Designing an antibody Fv against a Saganbacteria polymerase beta nucleotidyltransferase domain-containing protein

Target (its residues carry no chain prefix below): MRSAMIADEKTIKNSIEFIKDKISPEKIYLFGSYAKGNPTAASDLDFLIIKTTTLPKHKRAWPLYSLDKSKKIGFPIGIDFIVYTPEEFNIQINEPNSLAGEVARTGKLLYERK

Starting Fv (heavy chain HC and light chain LC, each numbered sequentially): VH: EVKLEESGGGLVQPGGSMKLSCAASGFKYGYPPIDWVRQSPEKGLEWVAEIYLKKDDGAIHYAESVKGRFTVSRDDSKSSVYLQMNSLRAEDTGIYYCSGKQQKYWGQGTLVTVSA VL: QVVLTQSPGIMSASPGEKVTITCSASSSVLLVYWFQQKPGTSPKLWIYSTSNLASGVPARFRGSGSGTSYSLTISRMEAEDAATYYCQQESFSQKTFGGGTKLEIK

Backbone model:
């Protein structure tokens, strides 16, 4: 059952550190209703993660759905992790109705490695 | 090349109304949310409002200081955003900028003076 | 709403000096952005997402911070760095700017 709470900035910060620790990404974007400023208690916290990897899409986010996620983040319900490679993102960004297109217009870049 | 151009500023009396326009072009990956930001010597930069495309949920957000007096709107066919300002006060005086792509791009600004 | 307090309001620095401008938030924020503005021009995005330099910004600039405490640092002041610097935060539906720091060259 989804939480009746809207995630706060601390939860987002904890999520960033969790993602960095588990998969060492190049970039993390916030997207969806949280990025657009209109979340509800039913909204998922949505992350698009850019990571160079040879893993197929369905295996990339596995480390993020670990047993310690809720301890580390403190907001255990309603978080989506989507992982693209840089190339996939750059190809998809040219499609206005794609997730990458949405992130390019309205996403918030939360972290960039360097 | 991204271009943002404000127009419609001028002199207006307290309690009056004025409508600003922002023409936007050159955005490579579709039209992003557009913000209105104003600047005065007393307050510096002050965010005013933000409007999203309809396909991006059409969200509209206002600073508390302008809620109920200002209305932001857009005309997608003209790639333009508008700021309707009503019940103007002396403290609304300033240079009004439109900006896009998380305030990476800024127009040149248009001056609004609210004075008796 | 989150209030951003910049310190100092005005400062001067000699060429080659290290400069630090601070931005303090009344409650924890996720990210801070910095803008540079020179007289008669529009603000320019200078640092985004707390620590990333915008395109064309010299490497002597650094952004850092977390929670309620953020800073912009210039490792070695140059005359062209004289400007007003504004910090900004975004909450989910609100954006706020700091009051600005005017940096002058001695």
């Amino acid at each position: 059952m989804r939480s009746a709470m809207i995630a706060d900035e601390k939860t987002i910060k904890n999520s960033i550190e969790f993602i960095k620790d588990k998969i060492s990404p190049e970039k993390i974007y916030l997207f969806g209703s949280y990025a657009k400023g209109n979340p509800t208690a039913a909204s998922d916290l949505d992350f698009l993660i850019i990571k160079t990897t040879t893993l197929p899409k369905h295996k990339r986010a596995w480390p993020l759905y670990s047993l310690d996620k809720s301890k580390k983040i403190g907001f255990p319900i309603g978080i989506d992790f989507i992982v693209y490679t840089p190339e996939e993102f750059n190809i998809q960004i040219n499609e206005p109705n794609s997730l990458a297109g949405e992130v390019a217009r309205t996403g918030k870049l939360l972290y960039e490695r360097k | 090349e991204v271009k943002l151009e404000e127009s419609g500023g001028g002199l207006v009396q307290p309690g009056g109304s004025m409508k600003l326009s922002c023409a936007a072009s050159g955005f490579k990956y579709g039209y992003p949310p557009i913000d209105w930001v104003r600047q005065s010597p007393e307050k510096g930069l002050e965010w005013v409002a933000e409007i999203y495309l309809k396909k991006d949920d059409g969200a509209i957000h206002y600073a508390e200081s302008v809620k109920g007096r200002f209305t932001v709107s857009r005309d997608d066919s003209k790639s333009s955003v508008y700021l309707q300002m009503n019940s103007l006060r002396a403290e609304d005086t300033g240079i009004y900028y439109c900006s896009g792509k998380q305030q990476k791009y800024w127009g040149q600004g248009t001056l609004v003076t609210v004075s008796a | 709403q989150v209030v951003l307090t910049q310190s100092p309001g005005i400062m001067s620095a000699s060429p080659g000096e290290k400069v630090t401008i601070t931005c303090s938030a009344s409650s924890s924020v996720l990210l801070v952005y910095w803008f540079q503005q020179k007289p008669g021009t529009s603000p320019k995005l200078w640092i985004y997402s707390t620590s990333n330099l915008a395109s064309g910004v010299p490497a002597r600039f650094r952004g850092s911070g977390s929670g309620t405490s953020y800073s912009l640092t210039i490792s070695r002041m140059e005359a062209e760095d004289a400007a007003t610097y504004y910090c900004q935060q975004e909450s989910f539906s609100q954006k706020t700017f700091g009051g600005g720091t005017k940096l002058e060259i001695k």

Nothing was measured at the bench, so every structure and outcome here is a computed prediction.

1. HC P32R + LC Y48L. HC P32 in CDR-H1 grazed R105, while framework LC Y48 rested on L109 and hydrogen-bonded to E112. In complex with the target, the pair was predicted to reduce affinity sharply. No reliable binding mode emerged. An arginine near R105 may have been repelled, and leucine could not supply the tyrosine's hydrogen bond, but either change could have been responsible.

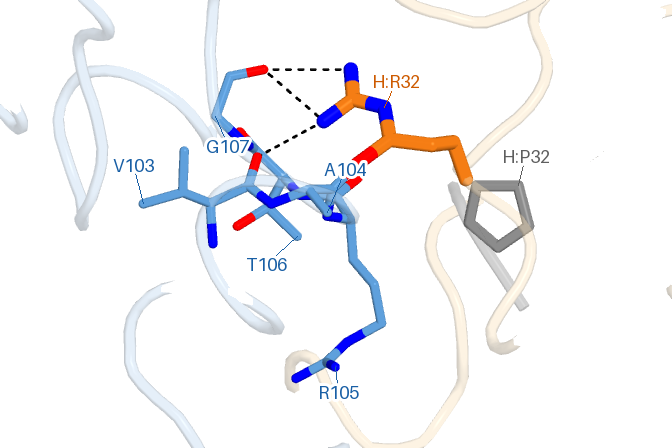
HC P32R beside target residues V103 to G107, with the old side chain gray, the new one orange and the target blue. Each close-up shows one of several predicted models, with close polar atoms joined by dashes; some don't hold up in repeat predictions, and the text doesn't count them.

2. HC D57S. This CDR-H2 aspartate lay against K36 and formed a salt bridge with it. The change was expected to leave affinity intact. Serine still touched K36 and hydrogen-bonded to its backbone, and HC D56 added a backbone hydrogen bond there, perhaps offsetting the lost charge pair. The starting design remained the running best.

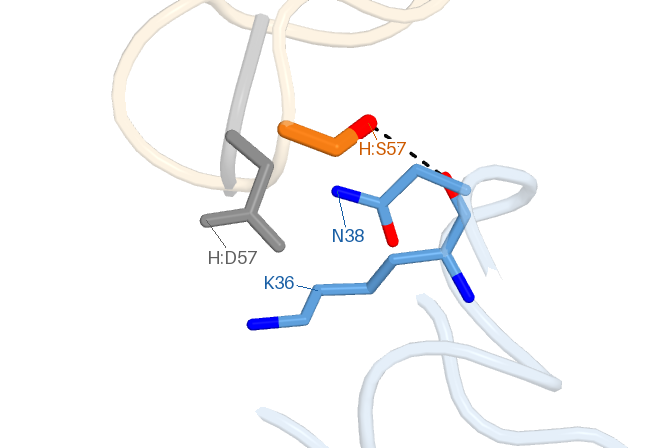
HC D57S with target K36 and N38.

3. HC Y52F. The tyrosine, in CDR-H2, leaned on K36 and T106. Relative to the running best, the variant was predicted to bind better, and it was carried forward. Phenylalanine kept both contacts, and elsewhere LC S28 gained a hydrogen bond to K13. The ring apparently did the work, and dropping an unpaired hydroxyl may have made it cheaper to bury.

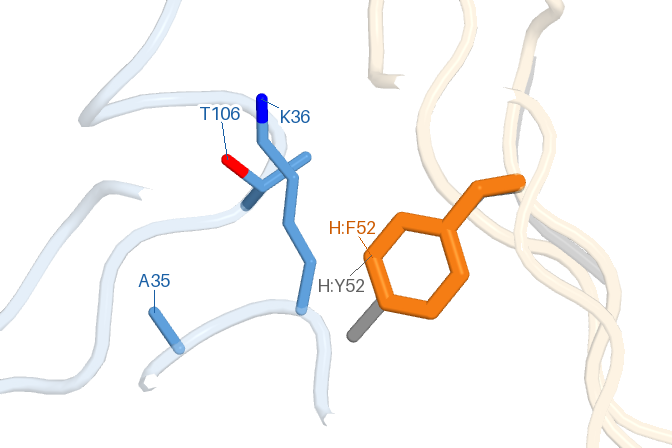
HC Y52F with target A35, K36 and T106.

4. HC Y31N. This CDR-H1 tyrosine only brushed R105. The change came out affinity-neutral in the prediction. Asparagine was just as peripheral, suggesting that the ring had contributed little.

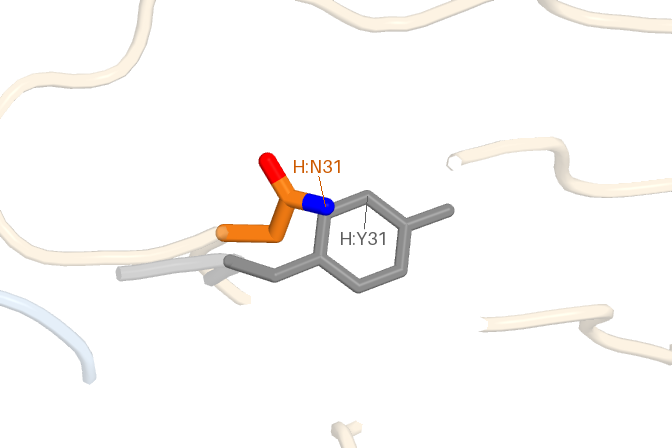
HC Y31N, with no target residue near enough to draw.

5. HC D56L. The CDR-H2 aspartate formed a salt bridge with R105 and sat against T106. The change was expected to lower affinity drastically, and the complex could no longer be modelled with confidence. Leucine is similar in shape but uncharged, so the likely cause was leaving R105 without its partner, close to the positive HC K55.

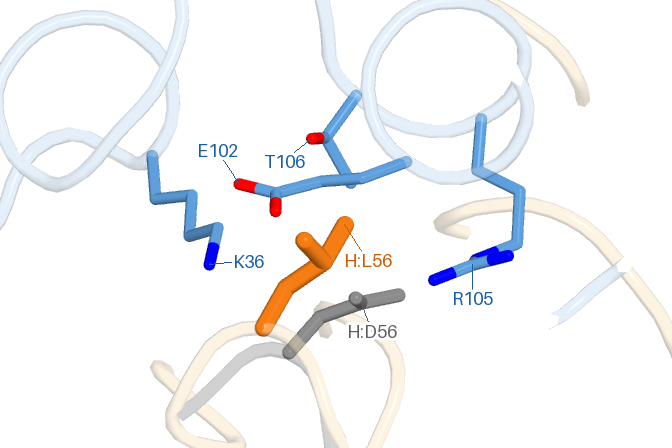
HC D56L overlaid on the earlier design's pose, with target K36, E102, R105 and T106.

6. LC L31V + LC S91R. LC L31 in CDR-L1 contacted L110, and LC S91 in CDR-L3 skimmed E9. Against the running best, the pair was predicted to bind far worse. Yet valine still reached L110, and arginine made a salt bridge with E9. The contacts did not explain the loss, and a new charge pair was evidently no guarantee of improvement.

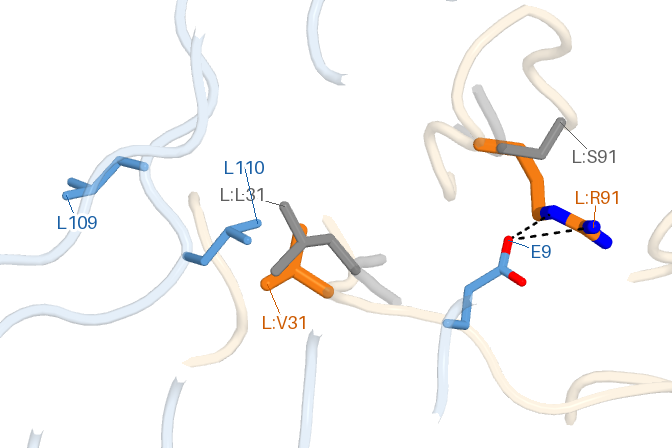
LC L31V + LC S91R with target E9, L109 and L110.

7. LC V29I + LC E90D. LC V29 in CDR-L1 lay at the fringe of E9 and K13, and LC E90 in CDR-L3 formed a salt bridge with K108. The pair was strongly affinity-enhancing in the prediction and joined the running best. Isoleucine stayed marginal and aspartate kept the bridge. Elsewhere, LC Y48 settled against E112, LC N52 hydrogen-bonded to the E112 backbone and LC F92 reached target L30, while the LC S28 bond disappeared. The shorter acid may have drawn the light chain closer, though neither change was tested alone.

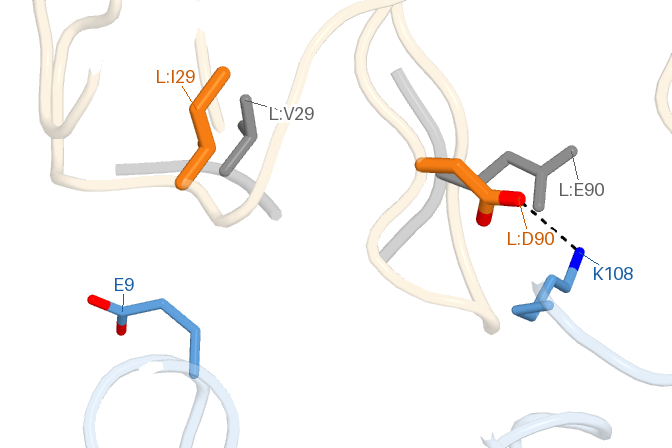
LC V29I + LC E90D with target E9 and K108.

8. HC G30Y. This CDR-H1 glycine made only glancing contact with R105. The change was expected to lower affinity. Tyrosine did lie against R105, but HC Y29 lost I93, HC D57 lost its packing with K36, and LC Y48 lost its hydrogen bond to E112. Added bulk, or lost glycine flexibility, probably shifted the fit.

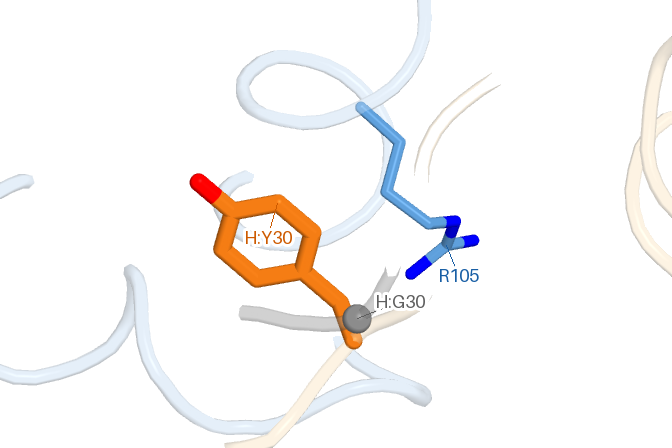
HC G30Y with target R105.

9. LC S49I. The CDR-L2 serine hydrogen-bonded to the backbone of L109. Compared with the running best, the variant was predicted to bind better, and it was kept. Isoleucine gave up that bond but lay along L109, L110, Y111 and E112. LC L30 also reached I16, and LC S51 hydrogen-bonded to K114. Covering this largely hydrophobic strand seemed worth more than one polar contact.

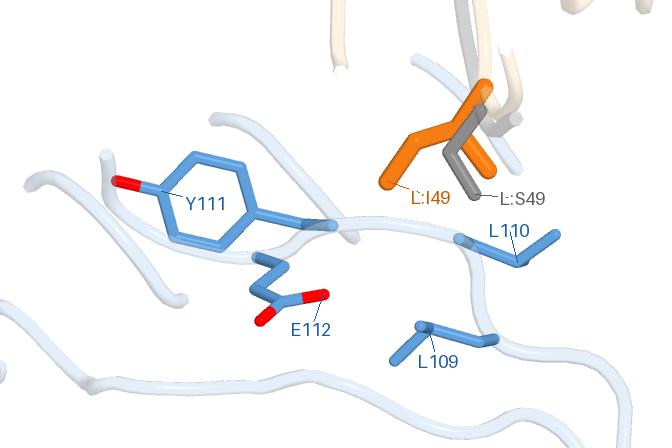
LC S49I with target L109, L110, Y111 and E112.

10. LC N52R. This CDR-L2 asparagine hydrogen-bonded to the E112 backbone. The change was modelled as affinity-neutral. Arginine kept that bond and added another to the R113 backbone, a salt bridge with E112 and contact with K114, but LC S51 lost a hydrogen bond to K114. That loss and the cost of ordering a long side chain may have cancelled the gains.

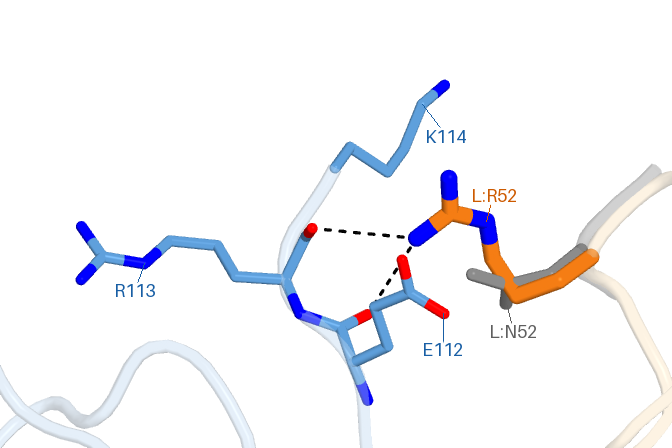
LC N52R with target E112, R113 and K114.

11. LC S51E. The serine, also in CDR-L2, hydrogen-bonded to K114. The change was expected to leave affinity where it was. Glutamate formed a salt bridge with K114 instead, while LC Y48 slipped off L109. K114 ends the target chain and is probably mobile and well solvated, which would make it a poor anchor.

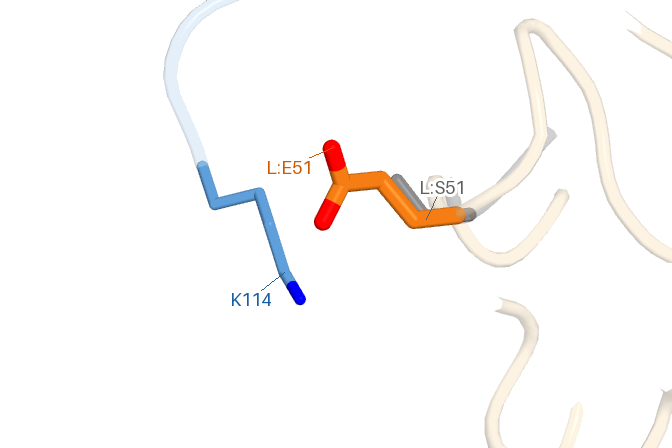
LC S51E with target K114.

12. LC D90Q + LC S93T. In CDR-L3, LC D90 held the salt bridge with K108 and LC S93 rested on G37. Relative to the running best, the pair was predicted to bind worse. Glutamine offered K108 only a hydrogen bond, threonine stayed on G37, and LC F92 lost touch with target L30 and K108. Removing the charge was a plausible cause, though threonine's extra methyl could also have disturbed the loop.

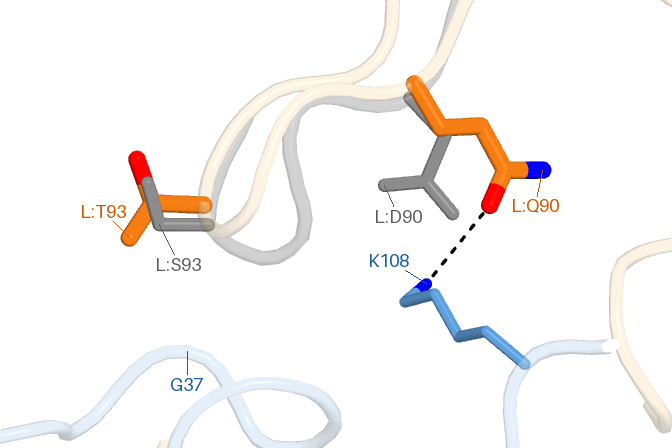
LC D90Q + LC S93T with target G37 and K108.

13. HC Y31Q. The tyrosine still sat at the margin of R105. The change was computed to be affinity-neutral. Glutamine hardly reached R105 either, and LC L30 lost its contact with I16. As with asparagine, the position seemed too remote to matter.

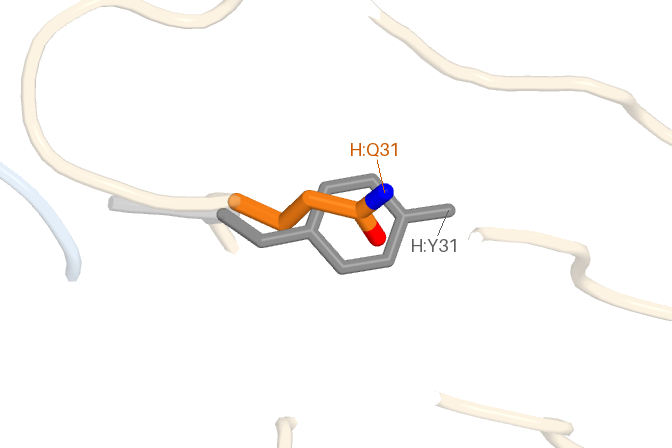
HC Y31Q, with no target residue within drawing range.

14. LC L31M. The leucine lay against L110. The change was expected to preserve affinity. Methionine kept that contact, although LC L30 again let go of I16. A flexible hydrophobe of similar size apparently served equally well.

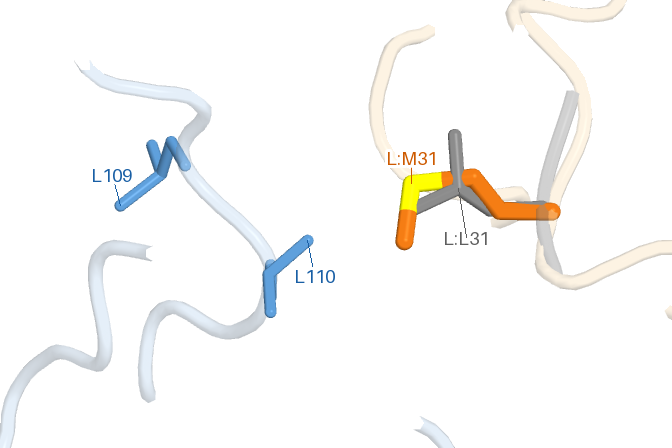
LC L31M with target L109 and L110.

15. HC L53F + LC L30I. HC L53 in CDR-H2 grazed R105, while LC L30 in CDR-L1 nestled among I12, K13, I16 and L110. The pair was predicted to bind about as well as the running best. Phenylalanine found no lasting contact, and isoleucine retained only I12 and K13. Those two may have been enough, although the individual effects were not separated.

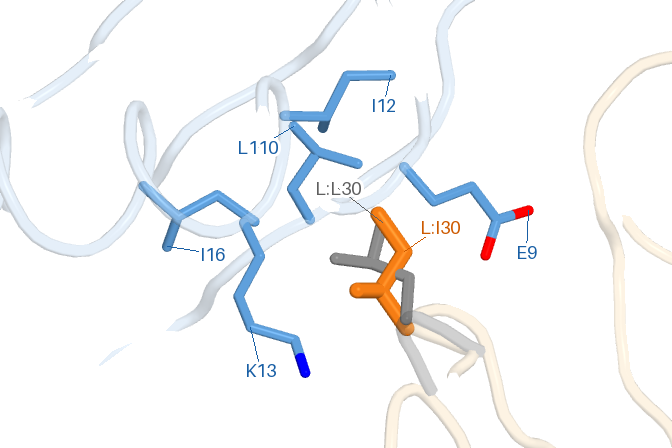
LC L30I with target E9, I12, K13, I16 and L110.

16. LC F92D. This CDR-L3 ring sat among target L30, Y34, K108 and L110. The change was predicted to be severely affinity-reducing, and no dependable complex was obtained. Even with K108 nearby, aspartate probably failed because it put a small, charged group in a mostly hydrophobic pocket.

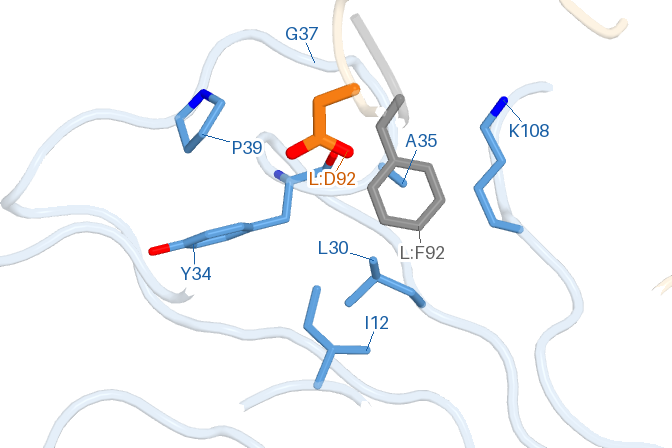
LC F92D overlaid on the earlier design's pose, with target I12, L30, Y34 and K108 among the residues drawn.

17. HC L53Q. The leucine made only slight contact with R105. The change was expected to leave affinity intact. Glutamine remained on the periphery too, suggesting that this position was indifferent to polarity.

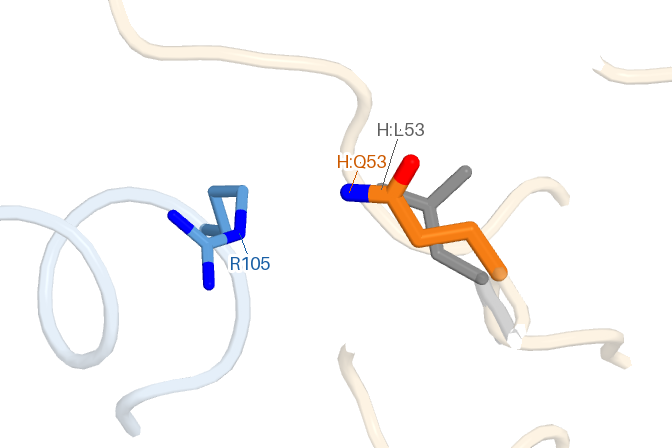
HC L53Q with target R105.

18. LC S51G. The serine was hydrogen-bonded to K114. Relative to the running best, the variant was predicted to bind the same. Glycine scarcely touched K114, and the contacts of LC L30 with I16 and LC Y48 with L109 lapsed. Together with the glutamate result, this suggested that gripping K114 added little.

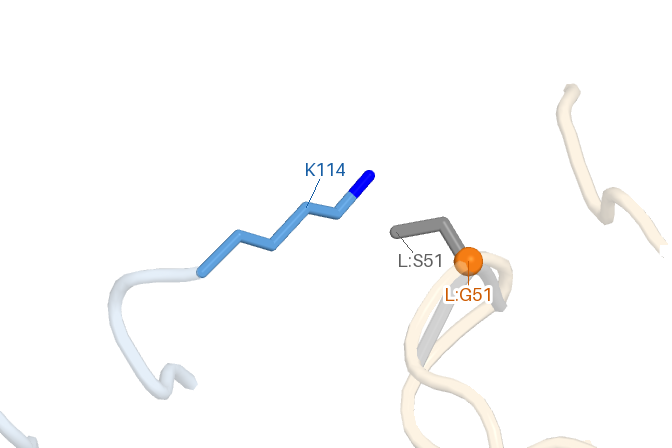
LC S51G with target K114.

The overall best was the trial 9 design, carrying HC Y52F + LC V29I + LC E90D + LC S49I. Its interface was modelled confidently, and it was predicted to bind far better than the start.

Final Fv: VH: EVKLEESGGGLVQPGGSMKLSCAASGFKYGYPPIDWVRQSPEKGLEWVAEIFLKKDDGAIHYAESVKGRFTVSRDDSKSSVYLQMNSLRAEDTGIYYCSGKQQKYWGQGTLVTVSA VL: QVVLTQSPGIMSASPGEKVTITCSASSSILLVYWFQQKPGTSPKLWIYITSNLASGVPARFRGSGSGTSYSLTISRMEAEDAATYYCQQDSFSQKTFGGGTKLEIK

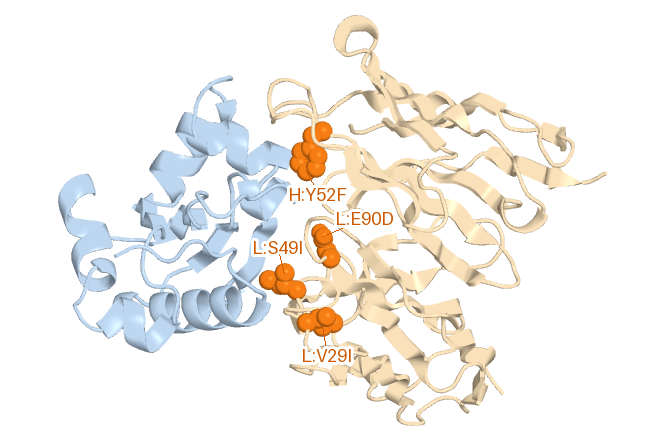
The final complex, with the target pale blue, the binder pale orange and the changed side chains as orange spheres.

The predictions favored hydrophobic cover on and around the target's K108 to E112 strand: an aromatic ring at LC 92, isoleucine at LC 49, and leucine or methionine at LC 31, with LC L30 reaching the neighboring helix. On the heavy chain, they preferred phenylalanine to tyrosine at HC 52, against K36 and T106. They also favored acids facing two basic residues, HC D56 at R105 and LC D90 at K108, although the evidence for LC 90, like that for keeping LC Y48, came only from paired changes.

HC 31, 53 and 57 and LC 51 and 52 tolerated the changes tried, and new salt bridges near the target's C-terminus brought no predicted gain. The things to avoid were a charge in the LC 92 pocket, a hydrophobe replacing HC D56, bulk at HC 30 and, less certainly, arginine at HC 32 or LC 91.